A leucine on a helix of odorant binding protein 3 from Cucujiformia lay at the heart of the site studied here, where both contacting helices of a 90-residue minibinder met the target. All structures were computed, and every effect on binding is a prediction drawn from them rather than a measurement.

Target sequence: MATGKVFVYFFVVLFLSEQSVSRMTEKQLAAAVKLVRNMCLSKEKAKLEEVDKMHEGNWDIDHKTQCYMWCVLSQYKLIGKPNHFDRESANIQVDTLLPESMHDYVVGCLDKCENAATNFDDKCVAAYEYAKCLYFCNPKEYFLP

Starting binder: SNKAEVIENARDFKEFLRNRLEELKAMSSSETAGALNDAKRAFKRAQRLLSDVEASDEDNEDKNVELFEALFDAFDKLVETLEAIRAARQ

A model of the two together, with the target as the first chain:
Amino acid sequence: MATGKVFVYFFVVLFLSEQSVSRMTEKQLAAAVKLVRNMCLSKEKAKLEEVDKMHEGNWDIDHKTQCYMWCVLSQYKLIGKPNHFDRESANIQVDTLLPESMHDYVVGCLDKCENAATNFDDKCVAAYEYAKCLYFCNPKEYFLP
Amino acid sequence: SNKAEVIENARDFKEFLRNRLEELKAMSSSETAGALNDAKRAFKRAQRLLSDVEASDEDNEDKNVELFEALFDAFDKLVETLEAIRAARQ
């Protein structure tokens, strides 16, 4: 009698804990990345060619493309006020959004890069410094658009 | 521009948001209903904007941005709702 009730409660508890909110699949993450890219290219009037340079490891980009990176980091809630990296928000985004296979690499790079910016008077330059650090932390796993 | 790609990506992200919204509806309580209702409203707005883009023959950059902003606003509201649910359960 007691064993049967404990067994039922155990399965109910396990079932309820597995009703947590689903993370993004890789396909869904790819879709979100492309939407952020399209939005920020349009809003900042940045050029796709300049964005592509960054993905190829060339971070000698113009100021509009630095502002594109500000748009991207702001959309991901990675930059707060005044233009400082928001690590608490970054932790929430990793926990709720990213596939678990990405967590160790992303957390490690966040640890390395959260203090990468040195100039906070220009939000675009600050964002650029954070994004550049994140890219060179792990170029193959760099997931920002 | 690439309107078909925009629509495909927006549809995929909207489907993610719809599934997340259903999960949160199942988890929510009276304490978190306000946050959930904000998320539902934001999702419905994003859904309408996507339908408008799908129905238009024109590739309108400003309308695409409005759609993307609405999709990400809905996402932000869903995250806020999840955090409210987690806080209420602690």

That leucine, target L35, initially touched N9 and F13 of binder helix 1 and F68 and F72 of helix 3. Binder E69, D76 and R86 formed salt bridges with target K43, K77 and D95, respectively. Each step applied one substitution to the best design so far.

## Step 1: F16P

The F16P variant's predicted grip on the target was about as tight as before. In helix 1, F16 had rested against target M24 and Q28; proline kept only Q28. Binder D12 and F13 gained contacts with target K27 and Q28, respectively, while R20 and E23 each lost a hydrogen bond to target S22. These shifts may have offset one another, although proline generally strains a helix. F16 was retained.

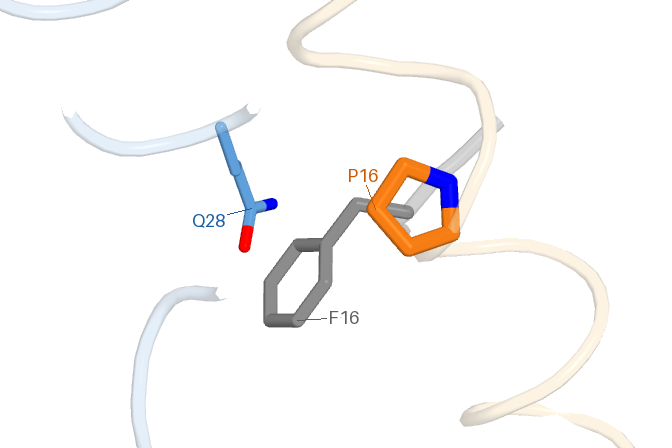
F16P beside target Q28, with the old binder laid onto the new pose, the old side chain in gray, the new one in orange and the target residue in blue. The close-ups each come from a single predicted structure, whose polar contacts are dashed; the discussion ignores those that don't recur across predictions.

## Step 2: N9Q

In predicted binding, the N9Q variant fell far short of the best design so far. N9, in helix 1, had fitted against target A31, K34 and L35. Glutamine gained a hydrogen bond to target N38 but left A31, and binder F13 lost target M24. The extra methylene may have been too much for this snug position, disturbing nearby packing. The substitution was dropped.

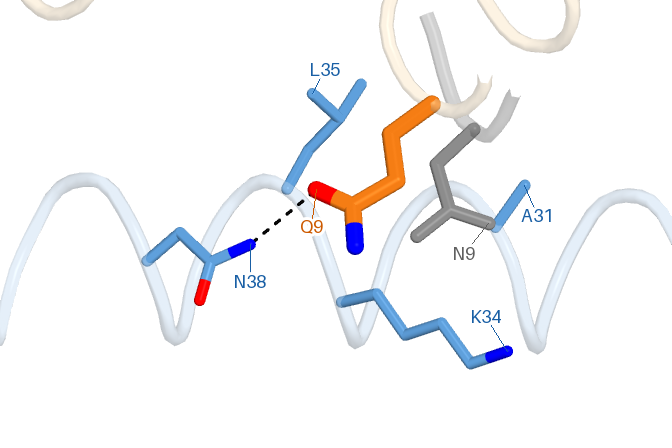
N9Q with target A31, K34, L35 and N38.

## Step 3: F68T

F68T gave a far better predicted binder and was carried forward. In helix 3, the phenylalanine had lain across target L35, N38 and M39; threonine kept L35 and M39. Binder V65 now reached target M39, binder F72 traded L35 and M39 for target A32, and binder N19 formed a hydrogen bond to target S22. Removing the bulky ring plausibly let helix 3 settle more comfortably against the target helix.

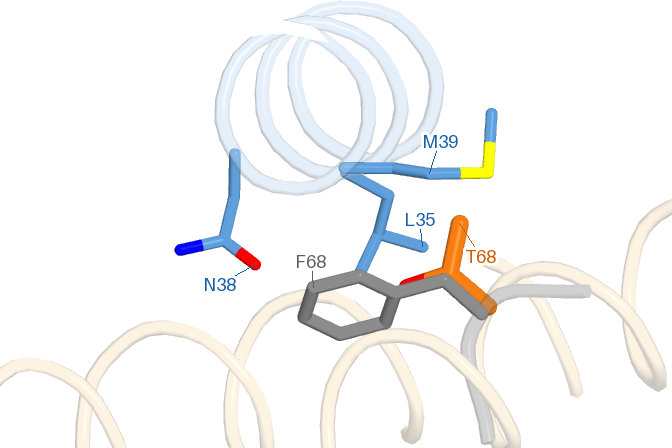
F68T with target L35, N38 and M39.

## Step 4: E23D

With E23D, modelled binding stayed put. Like E23 in helix 1, the shorter aspartate touched target V21 and hydrogen-bonded to the backbone and side chain of S22, which probably explains the tolerance. It no longer packed against S22, and binder N19 lost its bond there, while binder F16 gained target R23. E23 was kept.

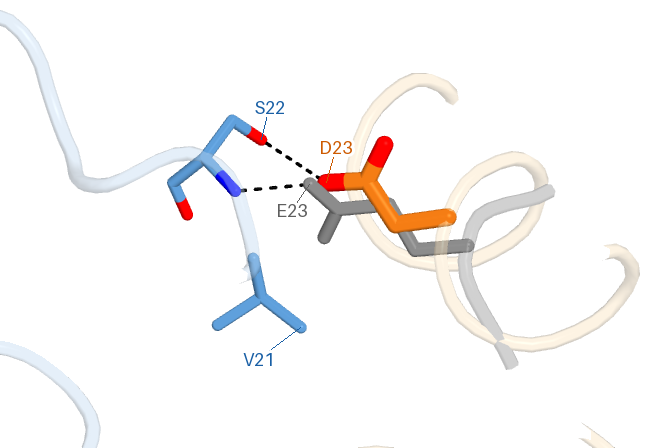
E23D with target V21 and S22.

## Step 5: E83R

The E83R variant's computed grip was neither appreciably tighter nor looser. E83, in helix 3, had only grazed target I92, whereas the longer arginine lay against it. Neither this packing nor the reversed charge appeared to matter much, and E83 remained.

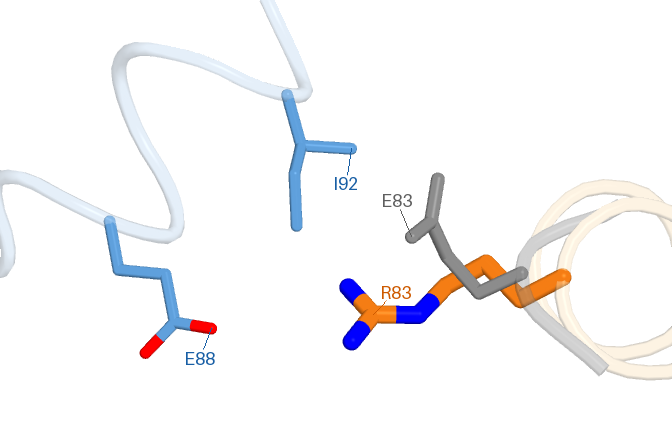
E83R with target E88 and I92.

## Step 6: N2L

The N2L variant's predicted binding paralleled that of the best design so far. At the start of helix 1, N2 had hydrogen-bonded to target N38. Leucine cannot make that side-chain bond and only brushed N38, suggesting that the bond was worth little. N2 was left in place.

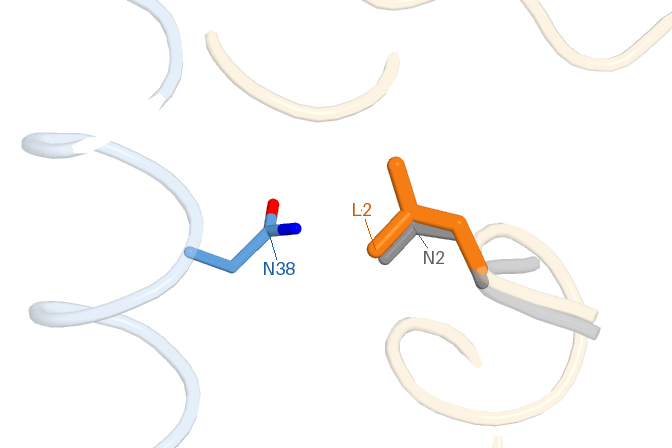
N2L with target N38.

## Step 7: D12I

D12I brought no clear change in predicted binding. In helix 1, the salt bridge from D12 to target K27 gave way to isoleucine packing against K27, Q28 and A31. Nonpolar contact may have roughly repaid the lost charge pair. The substitution was not adopted.

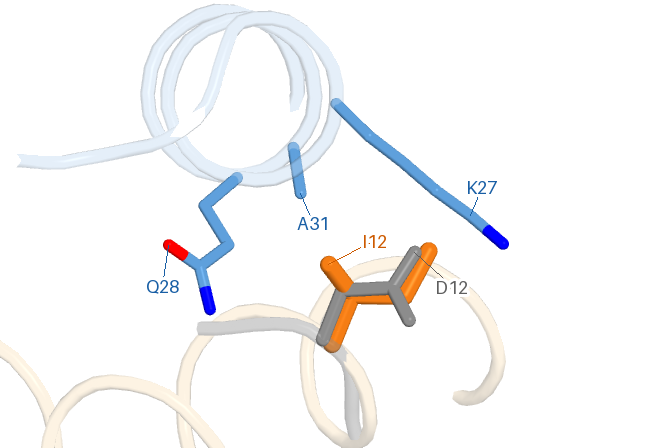
D12I with target K27, Q28 and A31.

## Step 8: L71K

With L71K, computed binding held about level. L71, in helix 3, had only skimmed target L35, and lysine found no lasting partner, consistent with a marginal position. Elsewhere, binder R20 gained a hydrogen bond to the backbone of target T96 without evident benefit. L71 was retained.

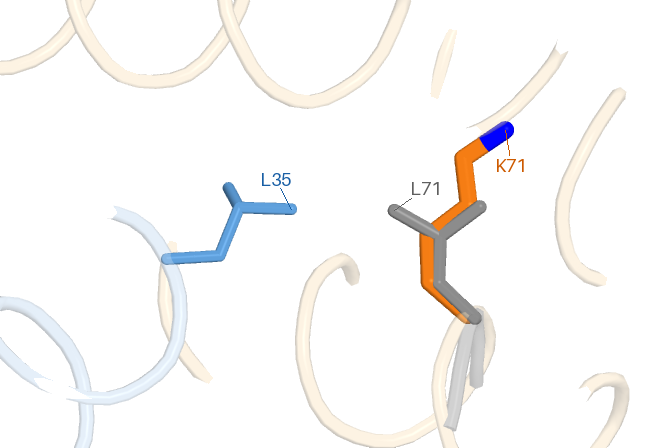
L71K with target L35.

## Step 9: E31A

The E31A variant was expected to grip the target about as tightly as before. Neither glutamate nor alanine at this binder loop position made sustained contact with the target, so removing the charge presumably had little to affect. E31 stayed.

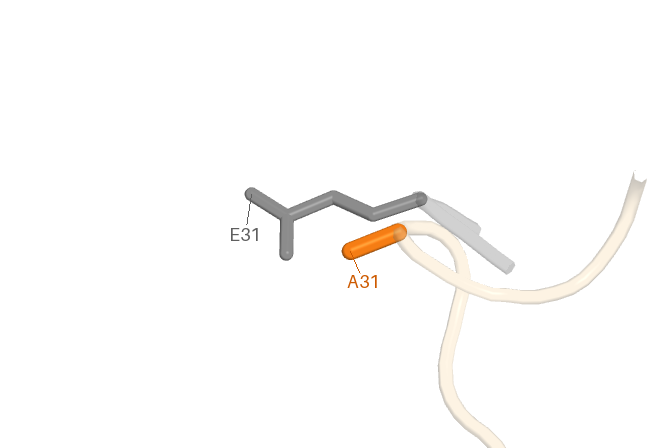
E31A, with no target residue near enough to be drawn.

## Step 10: E23Q

The E23Q variant roughly matched the best design so far in modelled binding. Glutamine preserved the helix 1 contact with target V21 and the hydrogen bonds to S22, although packing against S22 lapsed. Together with E23D, this suggested that hydrogen bonding mattered more here than charge or exact length. E23 was again kept.

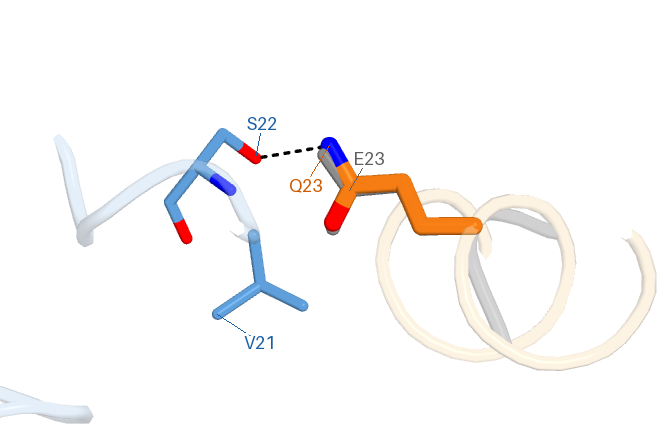
E23Q with target V21 and S22.

## Step 11: F75K

F75K yielded a better predicted binder and was carried forward alongside F68T. In helix 3, F75 had leaned on target L97. Lysine preserved that contact and added a hydrogen bond to target Q93, so its hydrocarbon stem and charged tip probably suited this mixed surface better than a ring. Binder F16 also gained target R23 and L97, and binder R20 bonded to the backbone of target T96. The salt bridge from binder D12 to target K27 and the hydrogen bond from binder N19 to target S22 were lost.

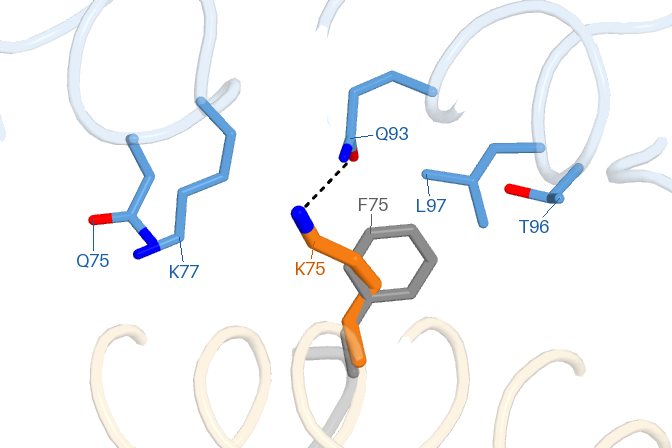
F75K with target Q75, K77, Q93, T96 and L97.

## Step 12: N2D

With N2D, predicted binding hardly moved. Aspartate at the start of helix 1 lost the hydrogen bond to target N38, as leucine had, again implying that it was dispensable. Farther away, binder M27 met target V21 and binder R89 bonded to the backbone of target E18, with no net advantage. N2 was retained.

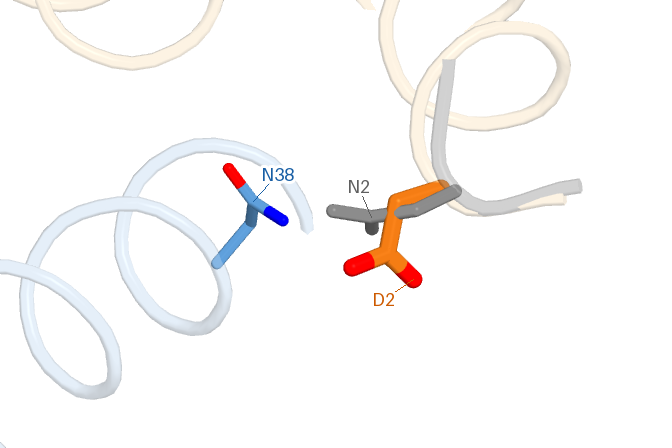
N2D with target N38.

## Step 13: L82D

The L82D variant's modelled grip was much the same as before. L82, in helix 3, had nestled against target V21 and T96, which aspartate scarcely reached. Replacing hydrophobic packing with a charge often carries a cost, and the contacts did not explain its absence here. L82 remained.

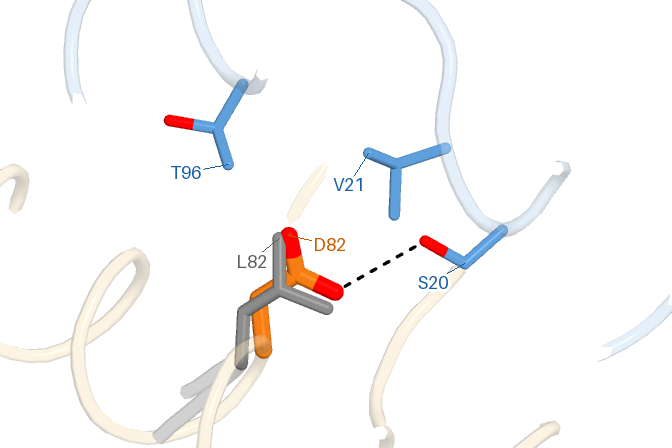
L82D with target S20, V21 and T96.

## Step 14: E15M

The E15M variant's computed binding was on a par with the best design so far. Both side chains at this helix 1 position made only glancing contact with target Q28, so methionine apparently found little surface to bury against. Binder M27 gained contact with target V21, but the substitution was not kept.

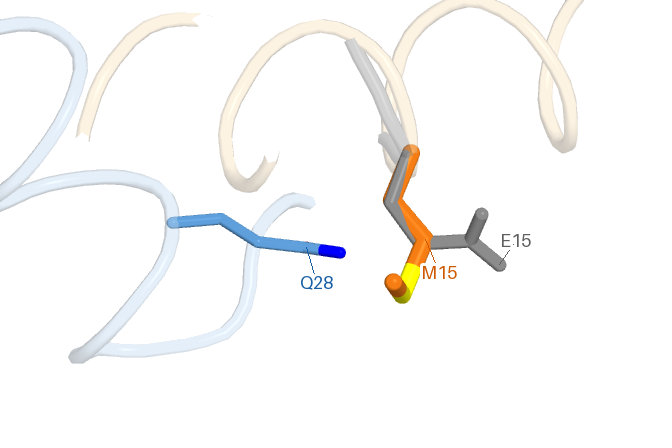
E15M with target Q28.

## Step 15: N60D

N60D produced essentially no change in expected binding. Neither asparagine nor aspartate in this binder loop engaged the target persistently, so the added charge probably lay outside the working interface. N60 stayed.

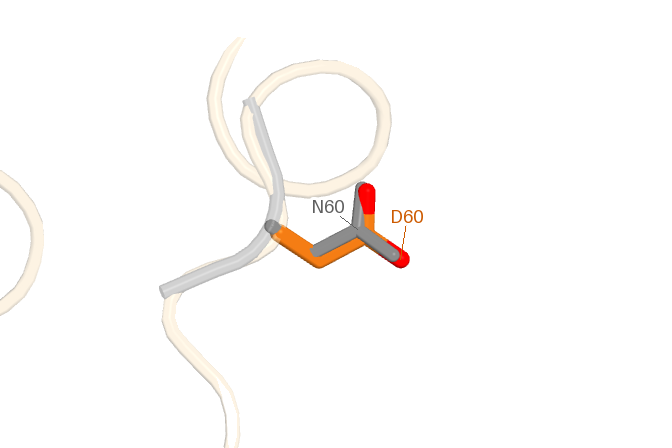
N60D, with no target residue close enough to appear.

## Step 16: N9D

With N9D, predicted binding stayed about where it was. Aspartate preserved the helix 1 packing against target A31, K34 and L35 and added a salt bridge to K34, while binder D12 regained its bridge to target K27. These charge pairs brought no clear gain, and N9 was kept. The contrast with N9Q, although tested in an earlier design, suggested that length mattered more than charge here.

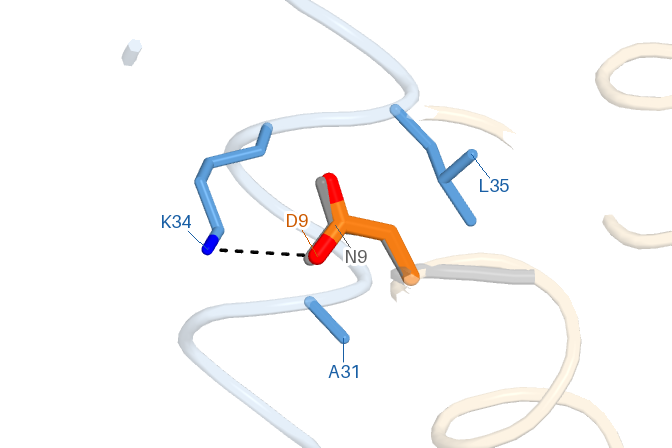
N9D with target A31, K34 and L35.

## The resulting design

The best design overall was F68T+F75K, which was predicted to bind far better than the starting binder, with a confidently modelled interface.

Final binder: SNKAEVIENARDFKEFLRNRLEELKAMSSSETAGALNDAKRAFKRAQRLLSDVEASDEDNEDKNVELTEALFDAKDKLVETLEAIRAARQ

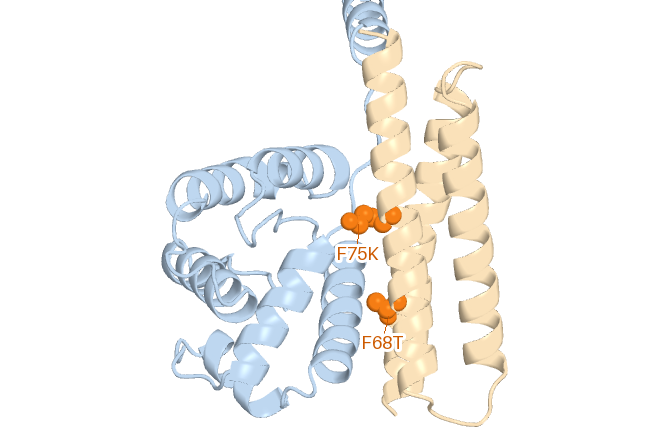
The whole final complex, with the target in pale blue, the binder in pale orange and the side chains changed by F68T+F75K as orange spheres.

The predictions favored a binder that covered the target's nonpolar surface without crowding it. In helix 1, F13 covered target M24, A32 and L35, and F16 lay against target R23, M24, Q28 and L97. In helix 3, V65 and T68 met target M39, F72 met target A32, V36 and Q75, and V79 met target L97. Around this core, binder R20 and E23 hydrogen-bonded to target S22, binder E61 bonded to target S42, and the salt bridges to target K43, K77 and D95 persisted. Most of these binder positions were never varied, so their roles were inferred from contacts alone.

The clearest predicted preferences were for a small side chain such as threonine at binder position 68, a lysine at 75 able to reach both target L97 and Q93, and a short asparagine or aspartate at 9. Position 23 accepted each hydrogen-bonding side chain tried, and substitutions in the loops or at the margins made little difference. The models thus argued against phenylalanine at binder positions 68 and 75, against the longer glutamine at 9, and against assuming that an added contact would improve binding.